Antibody contacts along a strand of a DUF503 protein

The binder covers a strand near the C-terminus of a DUF503 domain-containing protein from Calditerrivibrio nitroreducens, along with neighboring strands, one face of a helix and a loop. This surface mixes hydrophobic, polar and charged side chains.

Target: MLIGSLLLKMNIPAARTLKDKRSVINSLKAKLRNKFNVSVAEVGDKDFWQSAEIAIVVVGDESALIDSQLQEVIKFVENTRDAFIVDIQQEIF

Starting antibody Fv: VH: EVQLQQSGAELVKPGASVKLSCTASGFTITLRNIHWVKQRPEKGLEWIGRIIPVIGKTKYDPKFQDKATITADTSSNTAYLQLSSLTSEDTAVYYCAGTKNWAMGYWGQGTTLTVSS VL: DIQMTQSPASLSASVGETVTITCRASGNVYDDLAWYQQKQGKSPQLLVYNTNKLADGVPSRFSGSGSGTQYSLKINSLQPEDFGSYYCQHGGSAYITFGGGTKLEIK

The predicted pose of the binder on its target:
């Protein structure tokens, strides 16, 4: 059993309040859950209006398949108009 | 062991181009930001730009927008910095760096570039 | 772009003293502030990330603090191996900026 983790640092430039940010991030989390078989949560920068850290976790039995799934997740997030990827960190356990 | 191994020193003439390389071992660059940083002799650090190799997305400091091109080859686990229209102001040590803890936690050893007629 | 103003540009201190280096950002960097040490002839090394978190292997005599636009690196009880240059860096936006650096010389 392998666990793939993906951490995304996101910028939300149009957010003016925490409510604005949460709306964008909650929409993204819902889209990710609908599109992929993943667990997803906001895990950092929760009190910041224009920044969020999003964790995405998958399980599998081959690292190459986990890498491929996480690459598709990143490409999906990149097509989001309201939030932009600033930085990426990835590990497989 | 995690390493970023950079290509060797370069001596080039003004007006030429050069392509510097940065190869990772102990991790894959595909799902990380890879940065390039310039340091002129006895000067501070200047961020040139970065690439997110999995999507090929780059971002440059505006002053390097027309000077630098950052690319990556995920199959060889290597990032590249190409510098064009070289002048003496491009004489510097160039570092590549990879993300750890949302910062530049992995650094290459640096490549010395000398631009001299 | 957010500009980072680092001070002082140079600093001399004795072994055992405590020094503080500061960075001022031209806008809010949302605590996404890192500090690097560069010894002469070497690559930079990460000391502090996210304002106050020490990188692996960094002695506890180093500490970071700050918020908003004002950030500091404190080095307690200076050791001979602490001399070199120190740089702050923000990463809270799409662009990255380093401070101008602080050269720390041990008397």
């Amino acid at each position: 059993m392998l666990i793939g983790s993906l951490l995304l640092k996101m910028n939300i430039p149009a957010a003016r309040t925490l409510k604005d940010k949460r709306s964008v991030i909650n929409s993204l989390k819902a889209k990710l859950r609908n599109k992929f078989n993943v667990s997803v949560a906001e895990v950092g920068d929760k009190d910041f209006w224009q920044s969020a850290e999003i964790a995405i976790v998958v399980v599998g039995d081959e690292s190459a398949l986990i890498d491929s799934q996480l690459q598709e997740v990143i490409k999906f997030v990149e097509n989001t108009r309201d939030a932009f990827i600033v930085d990426i960190q990835q590990e497989i356990f | 062991e995690v390493q970023l191994q950079q290509s060797g020193a370069e001596l080039v003439k003004p007006g030429a181009s050069v392509k510097l390389s940065c190869t990772a071992s102990g991790f894959t660059i595909t799902l990380r930001n890879i940065h390039w940083v310039k340091q002129r002799p006895e000067k501070g650090l200047e961020w040139i730009g970065r690439i997110i190799p999995v999507i090929g997305k780059t971002k440059y400091d505006p002053k390097f927008q027309d000077k630098a091109t950052i690319t990556a080859d995920t199959s060889s686990n290597t990032a590249y910095l190409q510098l064009s229209s070289l002048t003496s102001e491009d004489t510097a040590v160039y570092y590549c760096a990879g993300t750890k803890n949302w910062a530049m936690g992995y650094w290459g050893q640096g490549t010395t570039l000398t631009v001299s007629s | 772009d957010i500009q980072m103003t680092q001070s002082p540009a140079s600093l001399s201190a004795s072994v055992g003293e405590t020094v503080t280096i500061t960075c001022r950002a031209s806008g809010n960097v949302y605590d996404d502030l890192a500090w690097y040490q560069q010894k002469q002839g070497k690559s930079p090394q990460l000391l502090v990330y996210n304002t106050n978190k020490l990188a692996d292997g960094v002695p506890s005599r180093f500490s970071g603090s700050g918020s908003g636009t004002q950030y500091s690196l404190k080095i307690n009880s200076l050791q001979p191996e602490d001399f070199g240059s120190y740089y702050c860096q923000h990463g809270g936006s799409a662009y990255i900026t380093f401070g101008g650096g602080t050269k720390l010389e041990i008397k």

All structures and effects described here come from a computational model and remain unverified by experiment. Numbering is sequential along each chain. Binder residues are marked heavy or light, and unmarked residues belong to the target. The parent is the best design so far.

The first step, light S93L in CDR-L3, is predicted to stabilize the complex. Serine only grazes V86, whereas leucine rests against N11, F48, Q50 and S51, probably burying more surface beside the loop. Although heavy I55 loses K75 and heavy K57 stops packing against E78, this design becomes the parent.

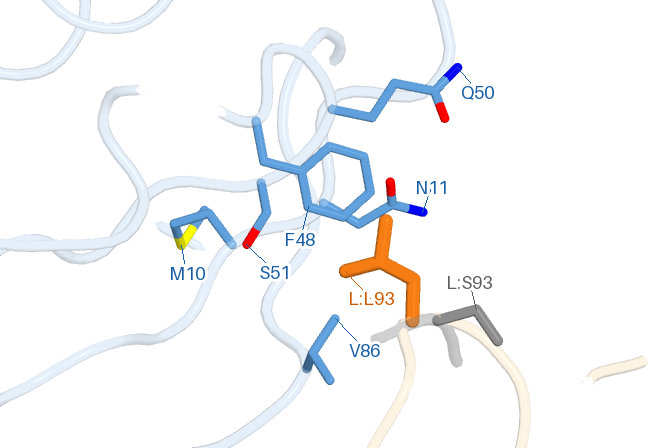
Light S93L near N11, F48, Q50 and S51, with the old side chain gray, the new one orange and target residues blue. The close-ups each come from a single predicted structure, whose polar contacts are dashed; the text counts only contacts that most of the models share.

Heavy W102Q in CDR-H3 is predicted to destabilize the complex. Tryptophan lies across L7, L8, K9, E53, D87, I88 and Q89, hydrogen-bonding to E53 and, through its backbone, to Q89. Glutamine keeps only the packing against Q89. New hydrogen bonds from heavy N33 and heavy R50 to the target backbone apparently cannot replace the broad ring, and the parent stays.

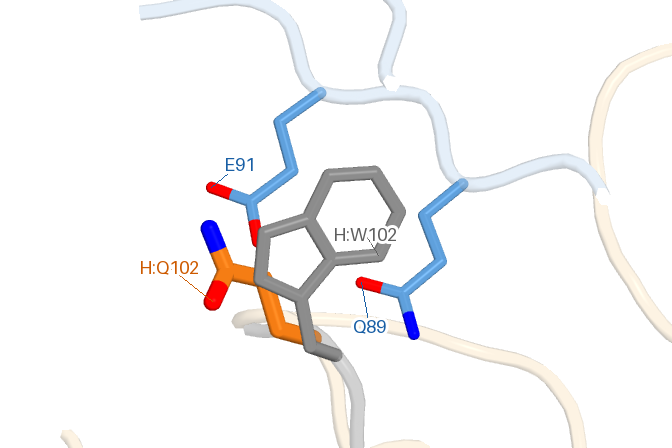
Heavy W102Q near Q89 and E91, with the old binder laid onto the new pose.

Together, heavy R50K, heavy I55F and light D32G are predicted to destabilize the complex severely. In the parent, heavy R50 brushes I85 and V86, heavy I55 meets E78, and light D32 forms a salt bridge with K9. Glycine cannot make that bridge, but the mutant has no reliable modelled pose, so the cause remains open.

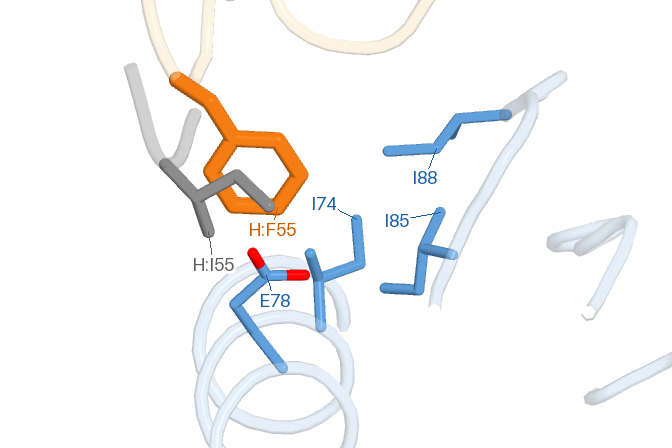
Heavy I55F with I74, E78, I85 and I88.

With heavy L31S in CDR-H1, the prediction is a large stabilization. Leucine presses against L70, Q71, I74 and Q90. Serine gives up the helix but still packs against Q90 and gains a backbone-to-backbone hydrogen bond with it. Heavy I52 picks up V86, while heavy T30 and heavy V54 leave Q71 and heavy R32 loses a hydrogen bond to Q90. A less bulky side chain plausibly lets the loop settle against the strand. This is the new parent.

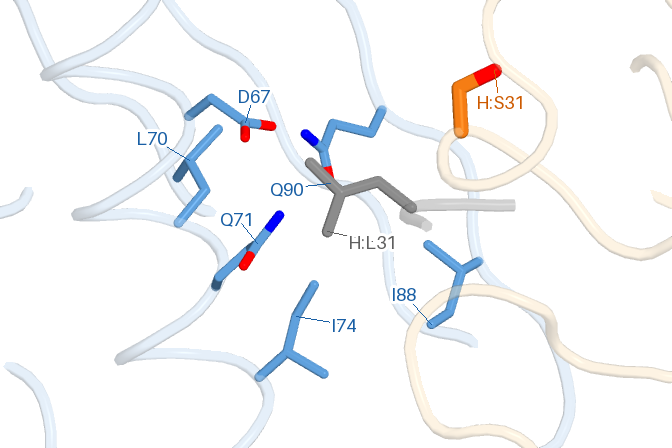
Heavy L31S among L70, Q71, I74 and Q90.

Light D32E in CDR-L1 leaves predicted stability about the same. Both acids form the salt bridge with K9, which suggests that either length serves. The parent keeps aspartate.

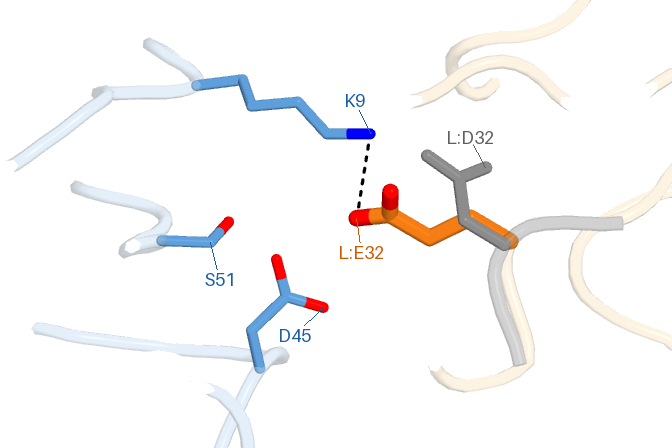
Light D32E near K9, D45 and S51.

Heavy I55L in CDR-H2 is also predicted to be neutral. Isoleucine here only skims I74 and E78, while leucine packs against both and I85, and heavy V54 regains Q71. The added contact brings no evident benefit, and isoleucine stays.

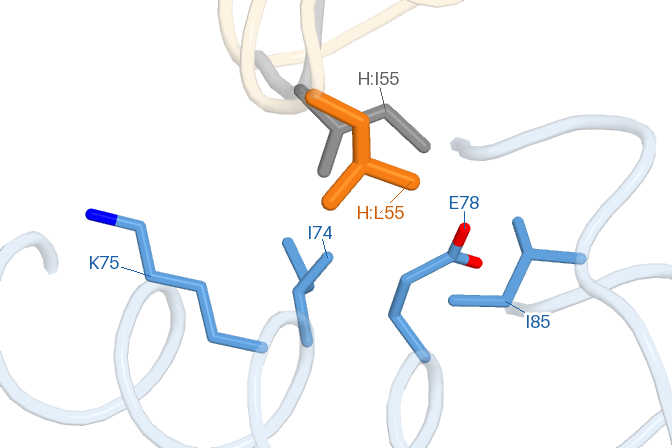
Heavy I55L with I74, K75, E78 and I85.

Light G91S in CDR-L3 makes little predicted difference. Neither residue holds a steady contact with the target, although light L93 loses S51. The mutation is set aside.

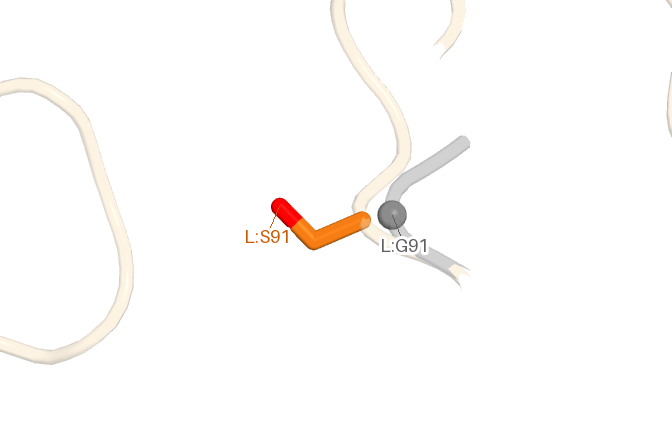
Light G91S, with no target residue close enough to draw.

Combining heavy S31N, heavy K57N and light L93F is predicted to destabilize the complex greatly. Heavy N31 keeps the backbone bond to Q90 and adds another hydrogen bond there, and light F93 retains N11, F48 and Q50 but misses S51. Heavy N57 loses the lysine's packing and salt bridge with E78. That lost charge pair is a reasonable suspect, though this step cannot separate the mutations.

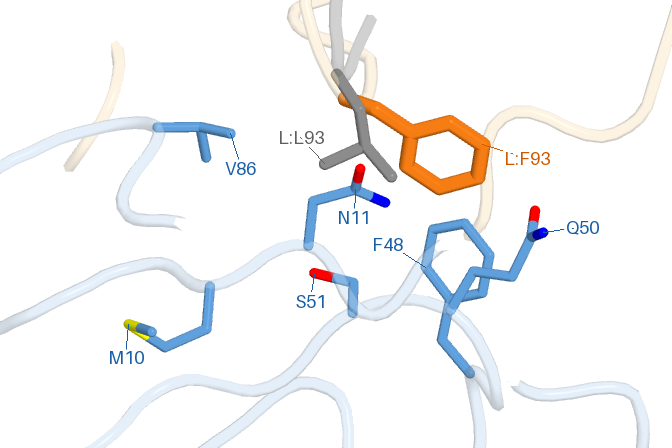
Light L93F near N11, F48, Q50 and S51.

Heavy G105A, light D32E and light G91S together are predicted to stabilize the complex. Light E32 keeps the K9 bridge and now reaches K46, and light S91 comes just within reach of K9. Heavy position 105, in CDR-H3, has no steady target contact before or after. Each light mutation is neutral alone and the alanine is never tested alone, so the gain could reflect loop shape or cooperation among them. All three enter the parent.

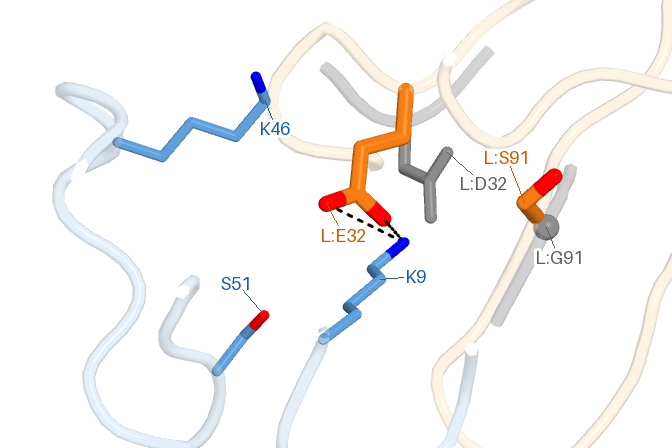
Light D32E and light G91S with K9, K46 and S51.

A large destabilization is predicted for heavy S31D, heavy R32Q and heavy I55Y. Heavy D31 preserves the Q90 contacts, and heavy Y55 extends from E78 to I74 and K75. Heavy Q32 merely grazes I88, where arginine in this parent bonds to the Q90 backbone and pairs with E91. Heavy I52 also loses I85 and V86, and heavy N101 its backbone bond to Q89. A looser hold on the strand may explain the result, and the parent stands.

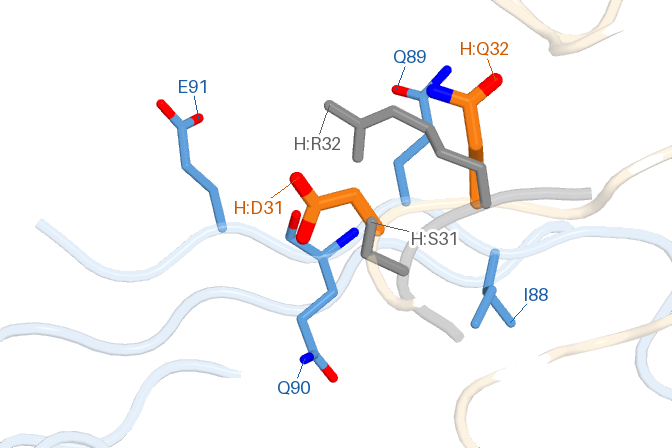
Heavy S31D and heavy R32Q along I88, Q89, Q90 and E91.

The step combining heavy V54T, heavy I55F and light L93S is predicted to destabilize the complex. Heavy T54 keeps I74 and adds a hydrogen bond to Q71, while heavy F55 spreads from E78 onto I74, K75 and I85. Light S93 abandons the patch around F48 and only brushes V86. Given the first step, this reversion probably contributes, despite the extra helix contacts.

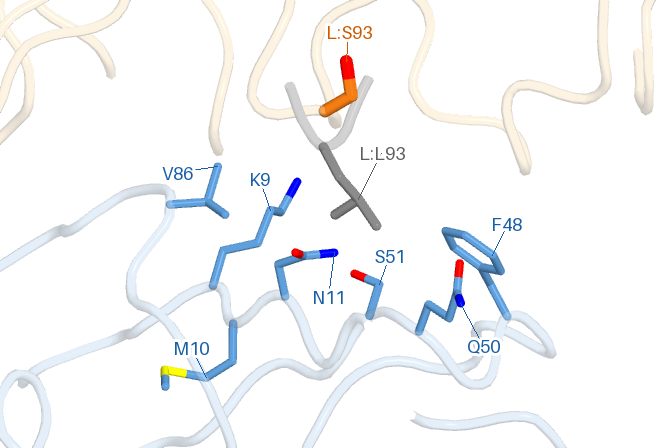
Light L93S near N11, F48, Q50, S51 and V86.

Predicted stability is essentially unchanged by heavy S31T. Threonine preserves the packing and backbone bond with Q90, and heavy T30 gains a hydrogen bond to Q71. There seems to be room for a methyl group, but serine is kept.

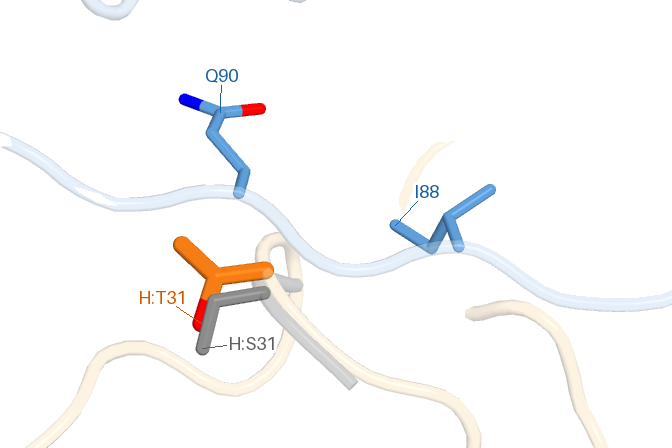
Heavy S31T beside I88 and Q90.

Light L93I likewise has no clear predicted effect. Isoleucine holds N11 and F48 while releasing Q50 and S51, suggesting that the former pair matters more. Leucine remains in the parent.

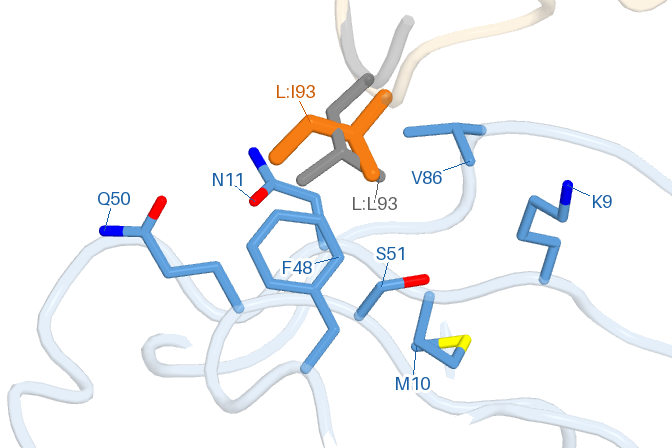
Light L93I near N11, F48, Q50 and S51.

Heavy N33Y, heavy K100Y and light N50R are predicted to destabilize the complex sharply. Heavy Y33 trades asparagine's hydrogen bonds to D87 and the V86 backbone for one to the I85 backbone, and packs along V86 to I88. Heavy Y100 leans on Q89, which lysine only grazes. Light R50, in CDR-L2, exchanges a hydrogen bond to K46 for a bridge to E53, but sits near the like charge of K9. Heavy I52 loses I85, V86 and I88. Crowding and repulsion may both contribute, and none of these mutations is kept.

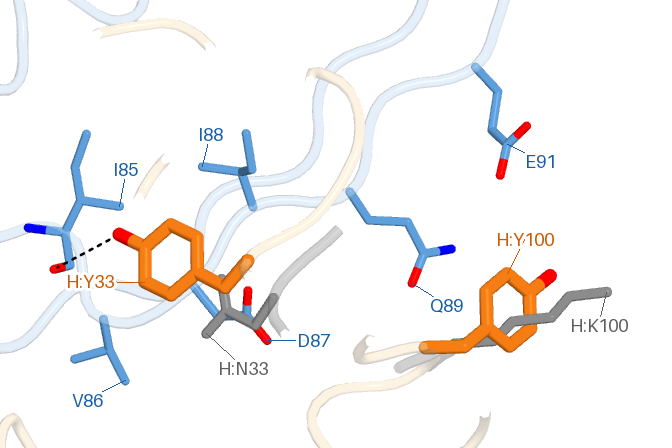
Heavy N33Y and heavy K100Y along I85, V86, D87, I88 and Q89.

Heavy W102Y is predicted to leave the complex about as stable as before. Tyrosine covers only K9, E53 and D87 and lacks tryptophan's hydrogen bond to E53, while heavy N33 gains one to the I88 backbone. Set beside the glutamine result, this suggests that an aromatic ring over these residues is the important feature. Tryptophan stays.

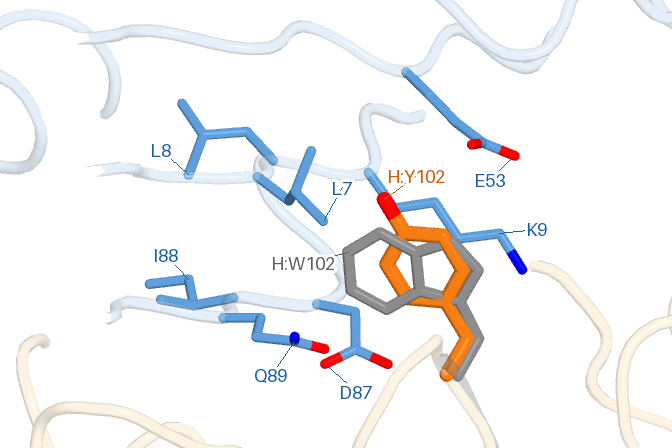
Heavy W102Y with K9, E53, D87 and Q89.

For heavy R32S, heavy R50L and light Y30W, the model predicts destabilization. Heavy S32 loses the links to Q90 and E91 and just reaches I88, heavy L50 drops a faint contact with V86, and light W30 adds D47 to the existing F48 contact. Removing heavy R32 again accompanies a loss, although its role is not isolated. The parent is retained.

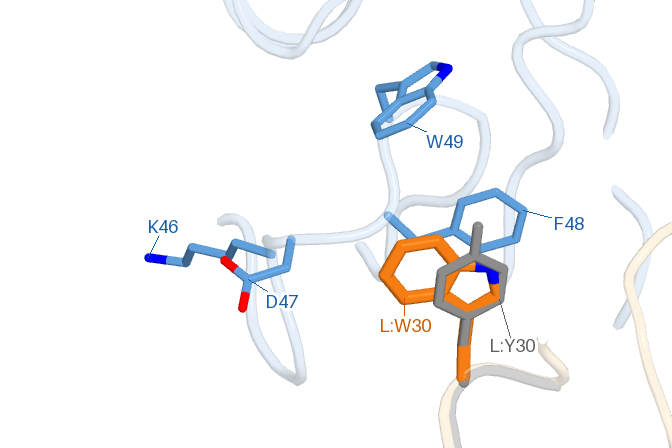
Light Y30W beside K46, D47 and F48.

Light Y30F in CDR-L1 is predicted to be neutral. Both rings pack against F48, so the hydroxyl appears dispensable. The mutation is not adopted.

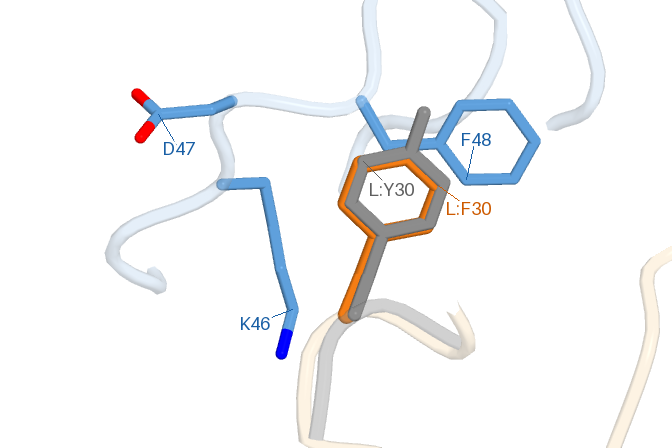
Light Y30F beside K46, D47 and F48.

The best design overall carries heavy L31S, heavy G105A, light D32E, light G91S and light S93L. Its interface is modelled with confidence, and the complex is predicted to be far more stable than at the start.

Final antibody Fv: VH: EVQLQQSGAELVKPGASVKLSCTASGFTITSRNIHWVKQRPEKGLEWIGRIIPVIGKTKYDPKFQDKATITADTSSNTAYLQLSSLTSEDTAVYYCAGTKNWAMAYWGQGTTLTVSS VL: DIQMTQSPASLSASVGETVTITCRASGNVYDELAWYQQKQGKSPQLLVYNTNKLADGVPSRFSGSGSGTQYSLKINSLQPEDFGSYYCQHSGLAYITFGGGTKLEIK

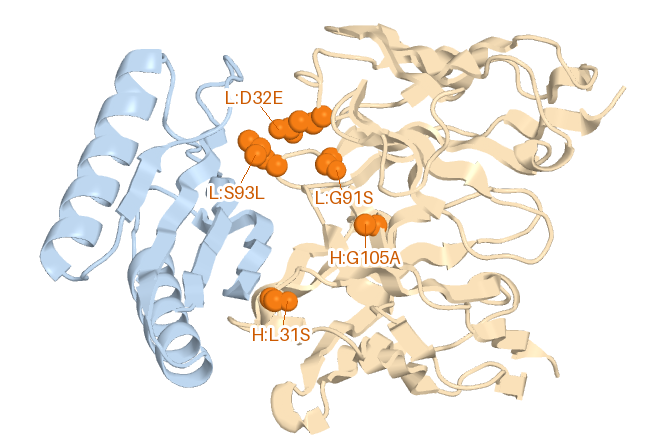
The whole final complex, with the target pale blue, the binder pale orange and side chains that differ from the start as orange spheres.

The predictions favor a binder that follows the strand from I85 to E91 and covers the surface beside it. The clearest preferences are serine or threonine at heavy 31, with its backbone bonded to Q90; tryptophan or tyrosine at heavy 102, over K9, E53 and D87; and leucine or isoleucine at light 93, against N11 and F48. Either acid at light 32 pairs with K9, and tyrosine or phenylalanine at light 30 suits F48.

With less certainty, since the evidence comes from combined mutations, they favor keeping heavy R32 opposite E91, heavy K57 opposite E78, and heavy N33 on V86 and D87, with room for heavy I52 to pack against the strand. They disfavor leucine at heavy 31, glutamine at heavy 102, serine at light 93 and possibly added positive charge near K9. Extra helix contact from heavy 55 brings no predicted gain in any step tried.